# Editing a minibinder against a TRASH domain-containing protein

The target was a TRASH domain-containing protein from Candidatus Woesearchaeota.

Target sequence: MTSVRKAIEGLDYEQLQKLSADLQAGGHHLRRLVESRREELTARHVVVCATCGKEINPLDKDNDLSLEFGPIDLRKRAHFCAPDCLQYFLDGNVRKSSKPAESTMPS

Starting binder: MRKYFKEIRIISPNEVEFEFEDDFFIKIRFGNRSAKPVEFTFTIDLDDGTRYTFRIIFENGKITATVEEERPN

Folding the sequences together gives this model.
């Protein structure tokens, strides 16, 4: 809300009158503008599940499951569509990264 | 892996971090709103035979996380 407050504080009197009139009429123009911007941002930020490849919107934090791992100078981030995908990734990928490849060489 | 585990940190109601030596970390963020509990268990084996078993439960908007360490005999 702080960012919205700052945006409103940046409007001049005429802009505020138009916004107020739209809100009194039901907010249809404002709602449309907000929805259009959300869709634009979603299209720019789509990621795929690291396990199954399904598309995920990471801006929808309620439906995003994410993992960040690695050393400070080579951090990696992965997103998952479901807990089972995260579990699979952890069992297969984090364990491999935590062992030197040569330490488990077959003889 | 040669980095020993240091600490579990609950960063927020839906975010947990497992810190290892040398600023190596594993951080998990839960975004699931399901009323159903989410549970993970995973294991990390170090080069010297040390094994860590991590268990994470995300339930009722709260994270519970534990670690069990097994040193080689």
């Amino acid at each position: 809300m702080t960012s919205v407050r700052k945006a409103i504080e940046g409007l001049d009197y005429e802009q505020l009158q138009k916004l107020s009139a739209d809100l009194q009429a039901g907010g249809h123009h404002l709602r449309r503008l907000v929805e259009s911007r959300r869709e634009e941002l979603t299209a720019r930020h789509v990621v795929v599940c690291a396990t199954c490849g399904k598309e995920i919107n990471p801006l929808d934090k309620d439906n995003d499951l994410s993992l960040e791992f690695g050393p400070i100078d080579l951090r990696k981030r992965a997103h998952f569509c479901a807990p089972d995908c995260l579990q699979y990734f952890l069992d297969g990928n984090v364990r491999k990264s935590s062992k030197p490849a040569e330490s488990t060489m077959p003889s | 892996m040669r980095k020993y585990f240091k600490e579990i940190r609950i960063i927020s109601p839906n975010e947990v971090e497992f810190e290892f030596e040398d600023d190596f970390f594993i951080k998990i963020r839960f975004g699931n709103r399901s009323a159903k509990p989410v549970e993970f268990t995973f294991t990390i084996d170090l080069d010297d035979g040390t094994r860590y078993t991590f268990r994470i439960i995300f339930e009722n908007g709260k994270i519970t996380a534990t670690v069990e360490e097994e040193r080689p005999n």

All structures and changes in binding described here were computed, with nothing measured at the bench.

## Candidate 1: R33K

The binder's loop residue R33 only grazed the target's D62. Grafting R33K onto the starting design, the first reference, left its predicted grip unchanged. The lysine rested against D62, and the binder's D23 met the target's I72. Keeping a long, positive side chain probably made the swap easy to absorb, and the reference stayed.

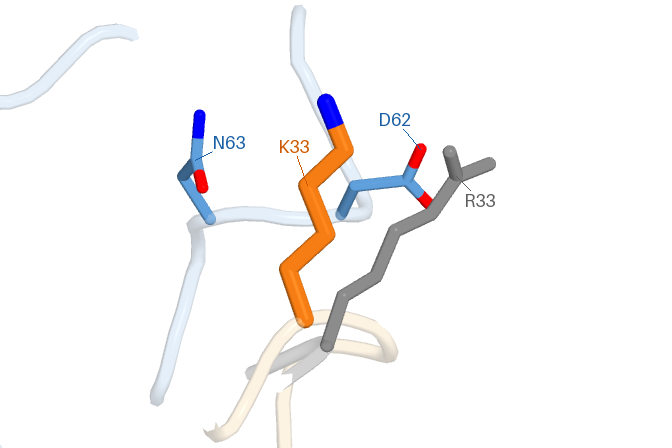
R33K near the target's D62 and N63, with the old side chain gray, the new one orange and target residues blue. Throughout, dashed lines are the polar contacts of just the one model drawn; some don't hold up in repeat predictions, and the text doesn't count them.

## Candidate 2: I28L and F42N

The binder's I28, on strand 3, lay against the target's strand residue L67, while F42, on strand 4, lay against the helical L90. With I28L and F42N together, the binder was predicted to bind worse. No reliable pose emerged, so there were no new contacts to read. Putting a small amide opposite a leucine was the likelier culprit, though this pair alone could not show that.

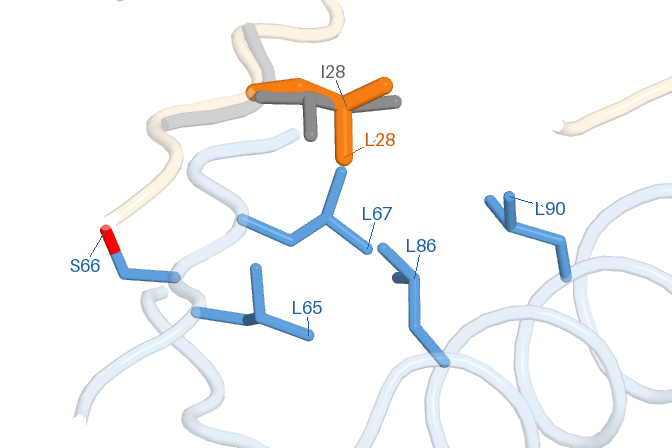
I28L with the target's L65, L67, L86 and L90.

## Candidate 3: R29K

R29, on the binder's strand 3, shared a main-chain hydrogen bond with the target's S66. Against the reference, R29K likely tied on predicted binding. Lysine kept that bond, which does not directly involve the side chain, and preserved the positive charge. The edit was not carried forward.

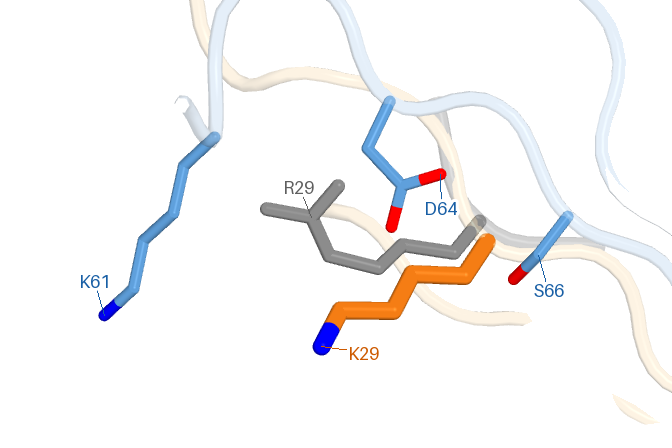
R29K beside the target's K61, D64 and S66.

## Candidate 4: I28L

This candidate changed only I28, the binder residue against the target's L67. The prediction classed I28L as neutral for affinity, and the reference stood. Leucine held L67 and also reached the target's L86, apparently filling the hydrophobic site about as well as its isomer. That pointed to F42N as the damaging edit in candidate 2.

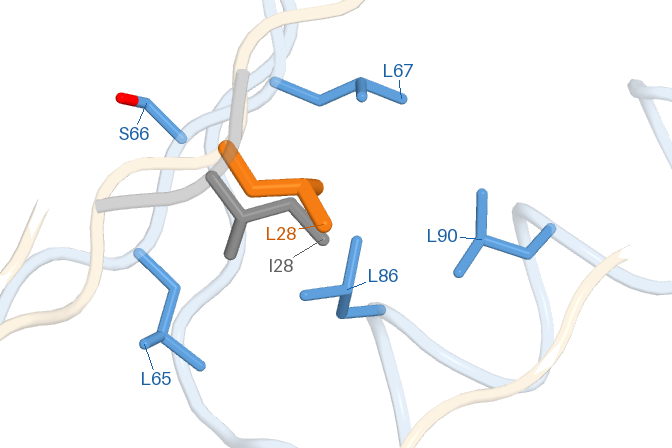
I28L among the target's L65, L67, L86 and L90.

## Candidate 5: F25L

The binder's F25, on strand 3, paired its backbone with the target's G70 and leaned on R75. Grafting F25L onto the reference improved its predicted grip, and this became the new reference. Leucine kept both contacts, and the binder's D23 gained a backbone hydrogen bond to R75. A smaller hydrophobic group may have let this end of the strand settle better against the arginine.

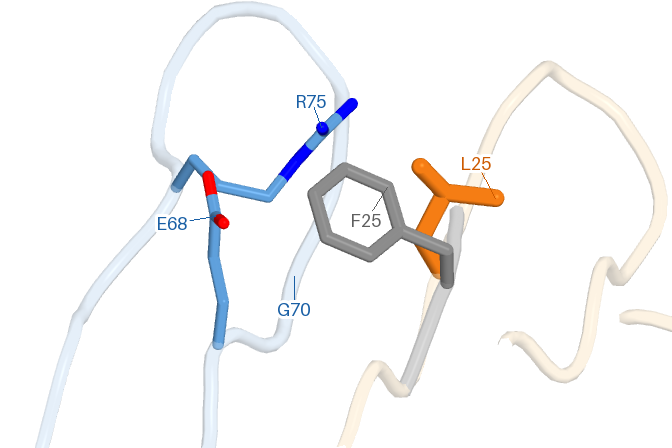
F25L with the target's E68, G70 and R75.

## Candidate 6: I26N

I26, on the binder's strand 3, made only light contact with the target's L67, E68 and F69. With I26N, the binder ended up with weaker predicted binding, and the edit was dropped. The pose changed, leaving the asparagine brushing the target's G70 and I72. A hydrophobic side chain here probably helped position the strand, in a way a small polar amide could not.

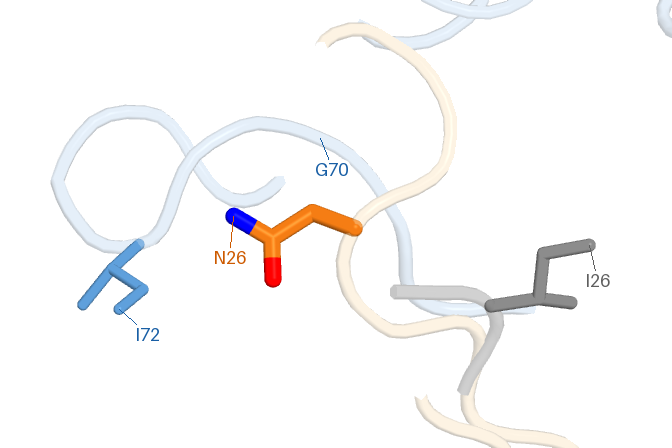
I26N near the target's G70 and I72, with the old binder laid onto the new pose.

## Candidate 7: L25D

The binder's L25 bonded to the backbone of the target's G70 and rested on R75. Against the reference, L25D likely lost on predicted binding, so leucine stayed. Aspartate kept those contacts and added a salt bridge to R75, while the binder's R29 formed another with the target's D64. However, the binder's D23 lost its bond to R75. The ion pairs probably did not repay the cost of shedding water from a carboxylate and giving up a hydrophobic contact.

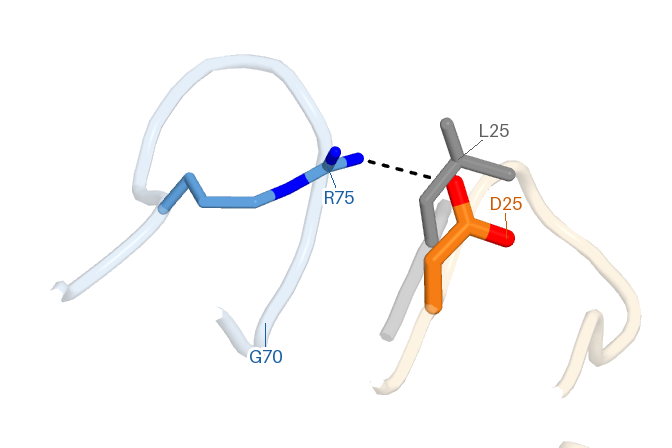
L25D beside the target's G70 and R75.

## Candidate 8: I28V

In the current reference, the binder's I28 sat loosely against the target's S66, L67 and L86. I28V came out as affinity-reducing in the prediction and was set aside. Valine skimmed the same residues, and the binder gained contacts from R29 to the target's D64 and from F40 to P83. These did not explain the loss. Since leucine had been tolerated, valine may simply have been too small for the space.

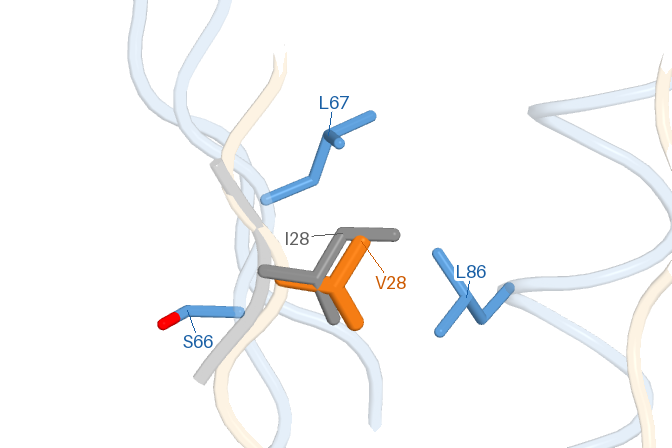
I28V facing the target's S66, L67 and L86.

## Candidate 9: R33F

The binder's R33 now lay along the target's D62 and N63, with a main-chain hydrogen bond to D62. Grafting R33F onto the reference left its modelled grip much the same, and it was not kept. The ring turned to the target's L65 instead. The binder's I28 closed on the target's L86, while F40 left L90. This loop position seemed able to trade polar contacts for a hydrophobic one.

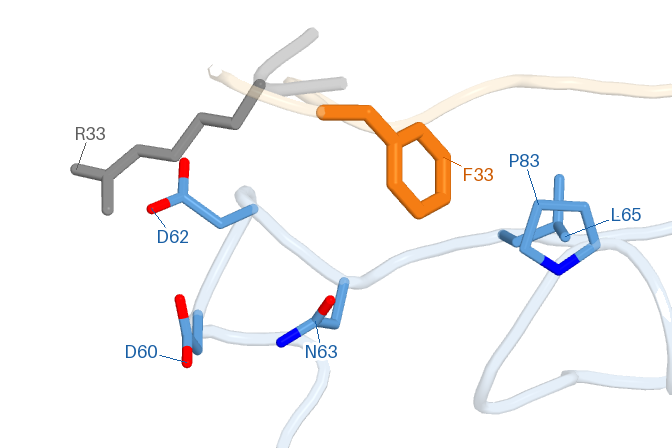
R33F with the target's D62, N63 and L65.

## Candidate 10: K27Y

K27, on the binder's strand 3, engaged the target's E68 through a main-chain hydrogen bond, side-chain packing and a salt bridge. With K27Y, the binder was expected to bind about as well as before, so lysine remained. Tyrosine kept the backbone bond and the packing, and the binder's D23 met the target's I72. The lost salt bridge had apparently contributed little.

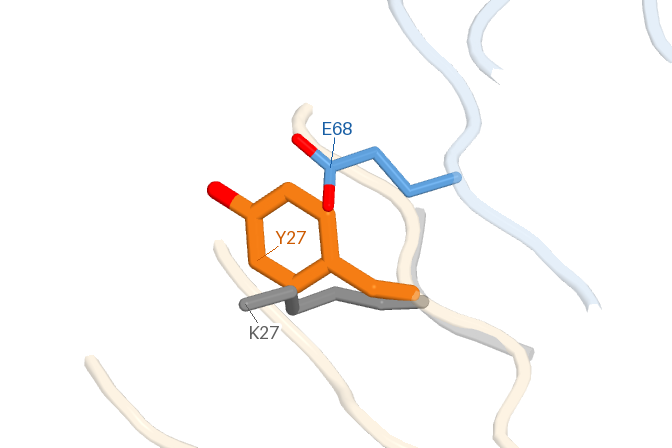
K27Y against the target's E68, with the old binder laid onto the new pose.

## Candidate 11: F24L

The binder's F24, on strand 3, covered the target's loop residues G70 and P71. Against the reference, F24L likely lost on predicted binding and was discarded. Leucine touched the same residues, and the extra contacts seen with I28V reappeared, so the contacts offered no clear cause. A flat aromatic ring may fit a glycine-proline surface better than a branched chain does.

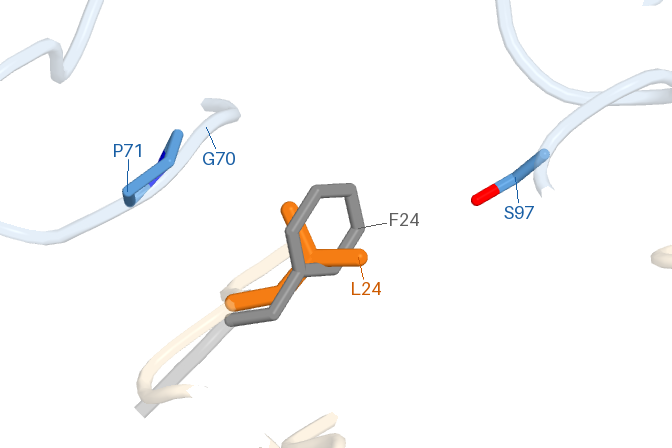
F24L over the target's G70 and P71, with the old binder laid onto the new pose.

## Candidate 12: F24Y and F40L

The binder's F24 lay over the target's G70 and P71, and F40, on strand 4, spanned the helical L86, Q87 and L90. The pair F24Y and F40L was predicted to enhance affinity, and both entered the reference. Tyrosine preserved the ring contact, leucine held L86 and Q87 but not L90, and the binder's D23 reached the target's I72. An added hydroxyl or an easier fit against the helix could have helped, but neither edit was tested alone.

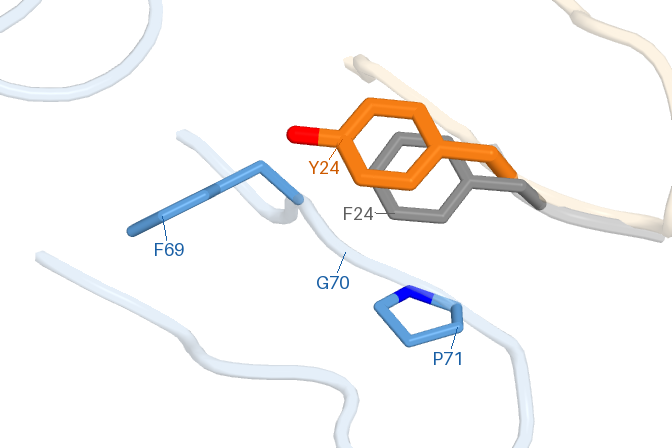
F24Y with the target's F69, G70 and P71.

## Candidate 13: T43S and D45V

On the binder's strand 4, T43 rested on the target's R95, and D45 brushed K96 and S98. Grafting T43S and D45V onto the reference left its predicted grip unchanged, and neither was retained. Serine made a backbone hydrogen bond to R95, valine found no lasting partner, and the binder's I26 contacted the target's V94. These side chains probably mattered little at the edge of the interface.

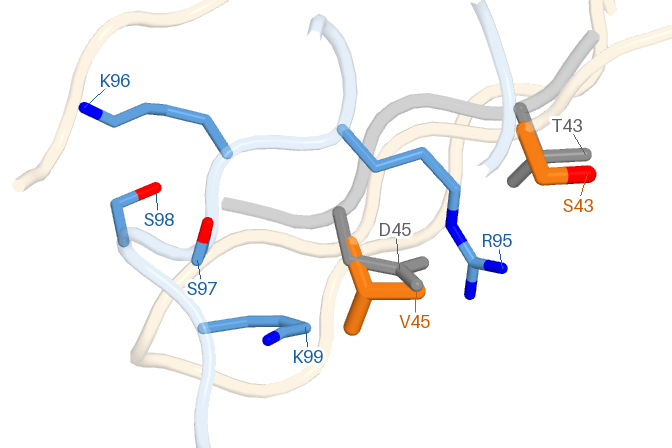
T43S and D45V along the target's R95 to K99.

## Candidate 14: I26Y and L46V

The binder's I26 lightly touched the target's L67, E68 and F69, while L46, on strand 4, grazed S98. With I26Y and L46V, predicted binding ended up about where it had been, and the reference held. Tyrosine nestled against the target's L67, F69 and V94, and valine had no stable contact. The binder's F42 also reached V94, while D23 left the target's I72. Unlike asparagine, tyrosine offered a broad nonpolar face, which may explain why it was tolerated.

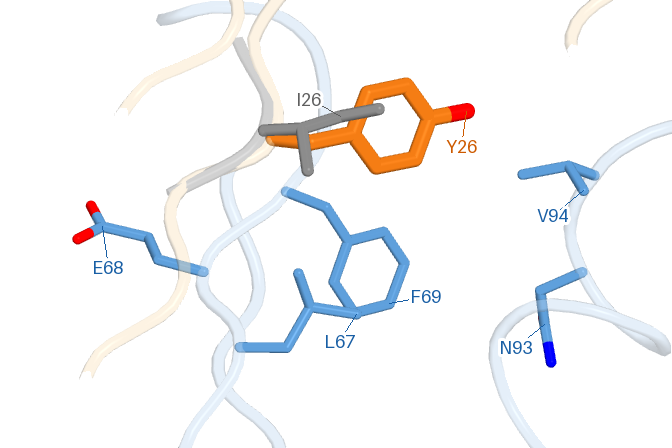
I26Y among the target's L67, F69 and V94.

## Candidate 15: F42W

The binder's F42 sat against L90 on the target's helix. Against the reference, F42W likely won on predicted binding, and it was carried forward. Tryptophan stayed on L90, while the binder's K3 and F20 gathered against the target's R95 and D22 formed a salt bridge to it. The binder's D23 lost contact with the target's I72. The larger ring may have helped seat the target segment leading to R95, and a need for nonpolar bulk would also fit the F42N result.

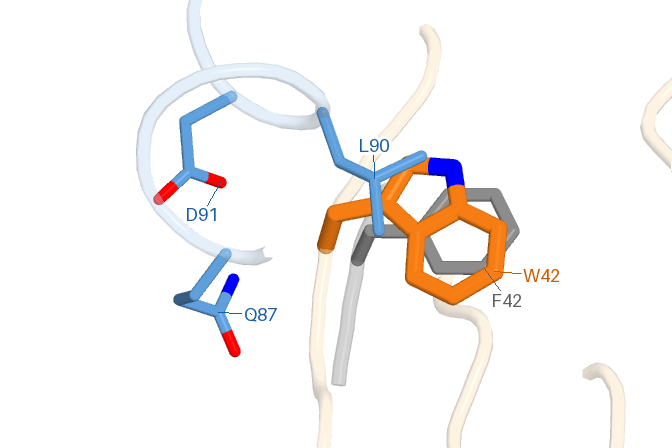
F42W beside the target's Q87, L90 and D91.

## Candidate 16: E19V and R33Y

E19, on the binder's strand 2, had no persistent target contact, whereas R33 lay against the target's D62 in a salt bridge. The prediction classed E19V with R33Y as affinity-neutral, and both were left behind. Valine stayed clear of the target, tyrosine only skimmed D62, and the binder's T43 lost a backbone bond to the target's K96. Once again, the charge at position 33 seemed dispensable.

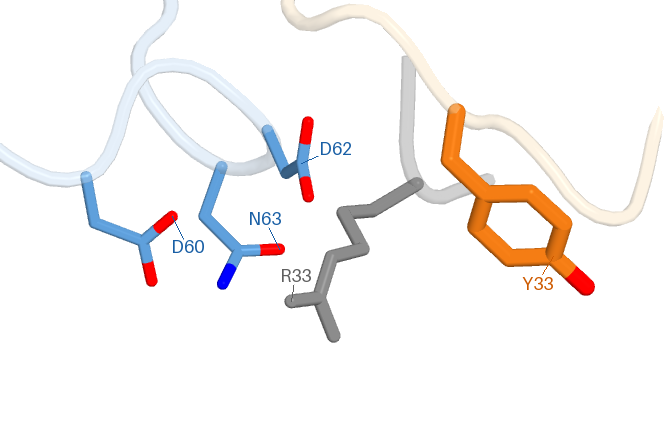
R33Y near the target's D60, D62 and N63.

## Candidate 17: D23G

The binder's D23, on strand 3, made a backbone hydrogen bond to the target's R75. Grafting D23G onto the reference left its computed grip about the same, and aspartate stayed. Glycine kept the bond, suggesting that the main chain did the useful work here.

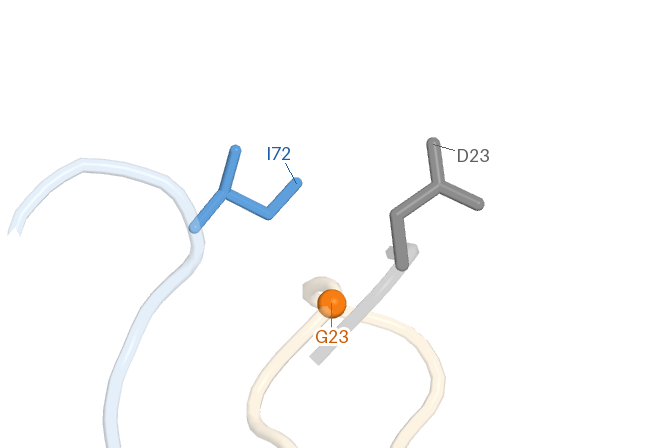
D23G near the target's I72.

## Candidate 18: R29L

The binder's R29 paired through its backbone with the target's S66. With R29L, the binder was predicted to bind worse, and the edit was rejected. That bond survived, but the binder's K3, F20 and D22 all lost the target's R95, an indirect change the local contacts did not explain. Since lysine had been tolerated, a long, positive side chain may suit this position near the target's D64.

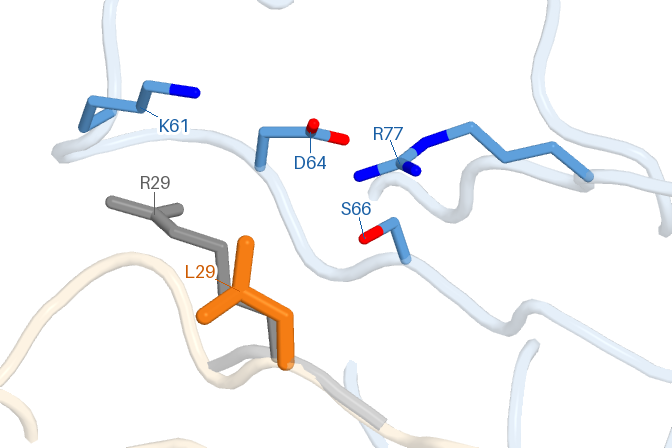
R29L with the target's D64, S66 and R77.

## The best design and what the target favors

Candidate 15 was the best overall, carrying F24Y, F25L, F40L and F42W. Its modelled interface was confident, and its predicted binding was far better than that of the start.

Final binder: MRKYFKEIRIISPNEVEFEFEDDYLIKIRFGNRSAKPVELTWTIDLDDGTRYTFRIIFENGKITATVEEERPN

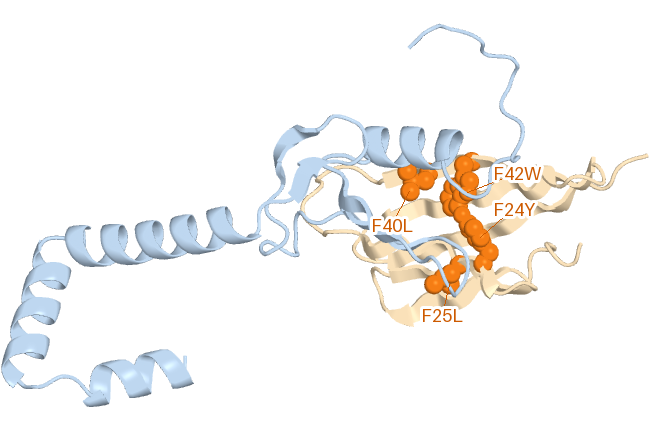
The final complex, with the target pale blue, the binder pale orange and side chains that differ from the start as orange spheres.

The predictions favored a binder that paired with the target's strand, with the backbones of L25, K27, R29 and G31 bonding to the target's G70, E68, S66 and D64. Along that binder strand, they favored an aromatic ring at 24 over the target's G70 and P71, leucine at 25 against R75, substantial nonpolar surface at 26, isoleucine or leucine at 28, and arginine or lysine at 29.

The target's helix was covered by the binder's V38 at P83, L40 at L86 and Q87, and W42 at L90, where a large aromatic was preferred. Beyond it, the target's R95 was surrounded by the binder's K3, F20, D22, Y24 and I44, with Y24 also hydrogen-bonding to its backbone.

The models argued against small polar residues at binder positions 25, 26 and probably 42, valine at 28, and leucine at 24 or 29. Positions 23, 27 and 33 tolerated the changes tried. Adding a salt bridge was no sure route to better predicted binding, and the gains came from reshaping hydrophobic side chains while keeping the strand pairing intact.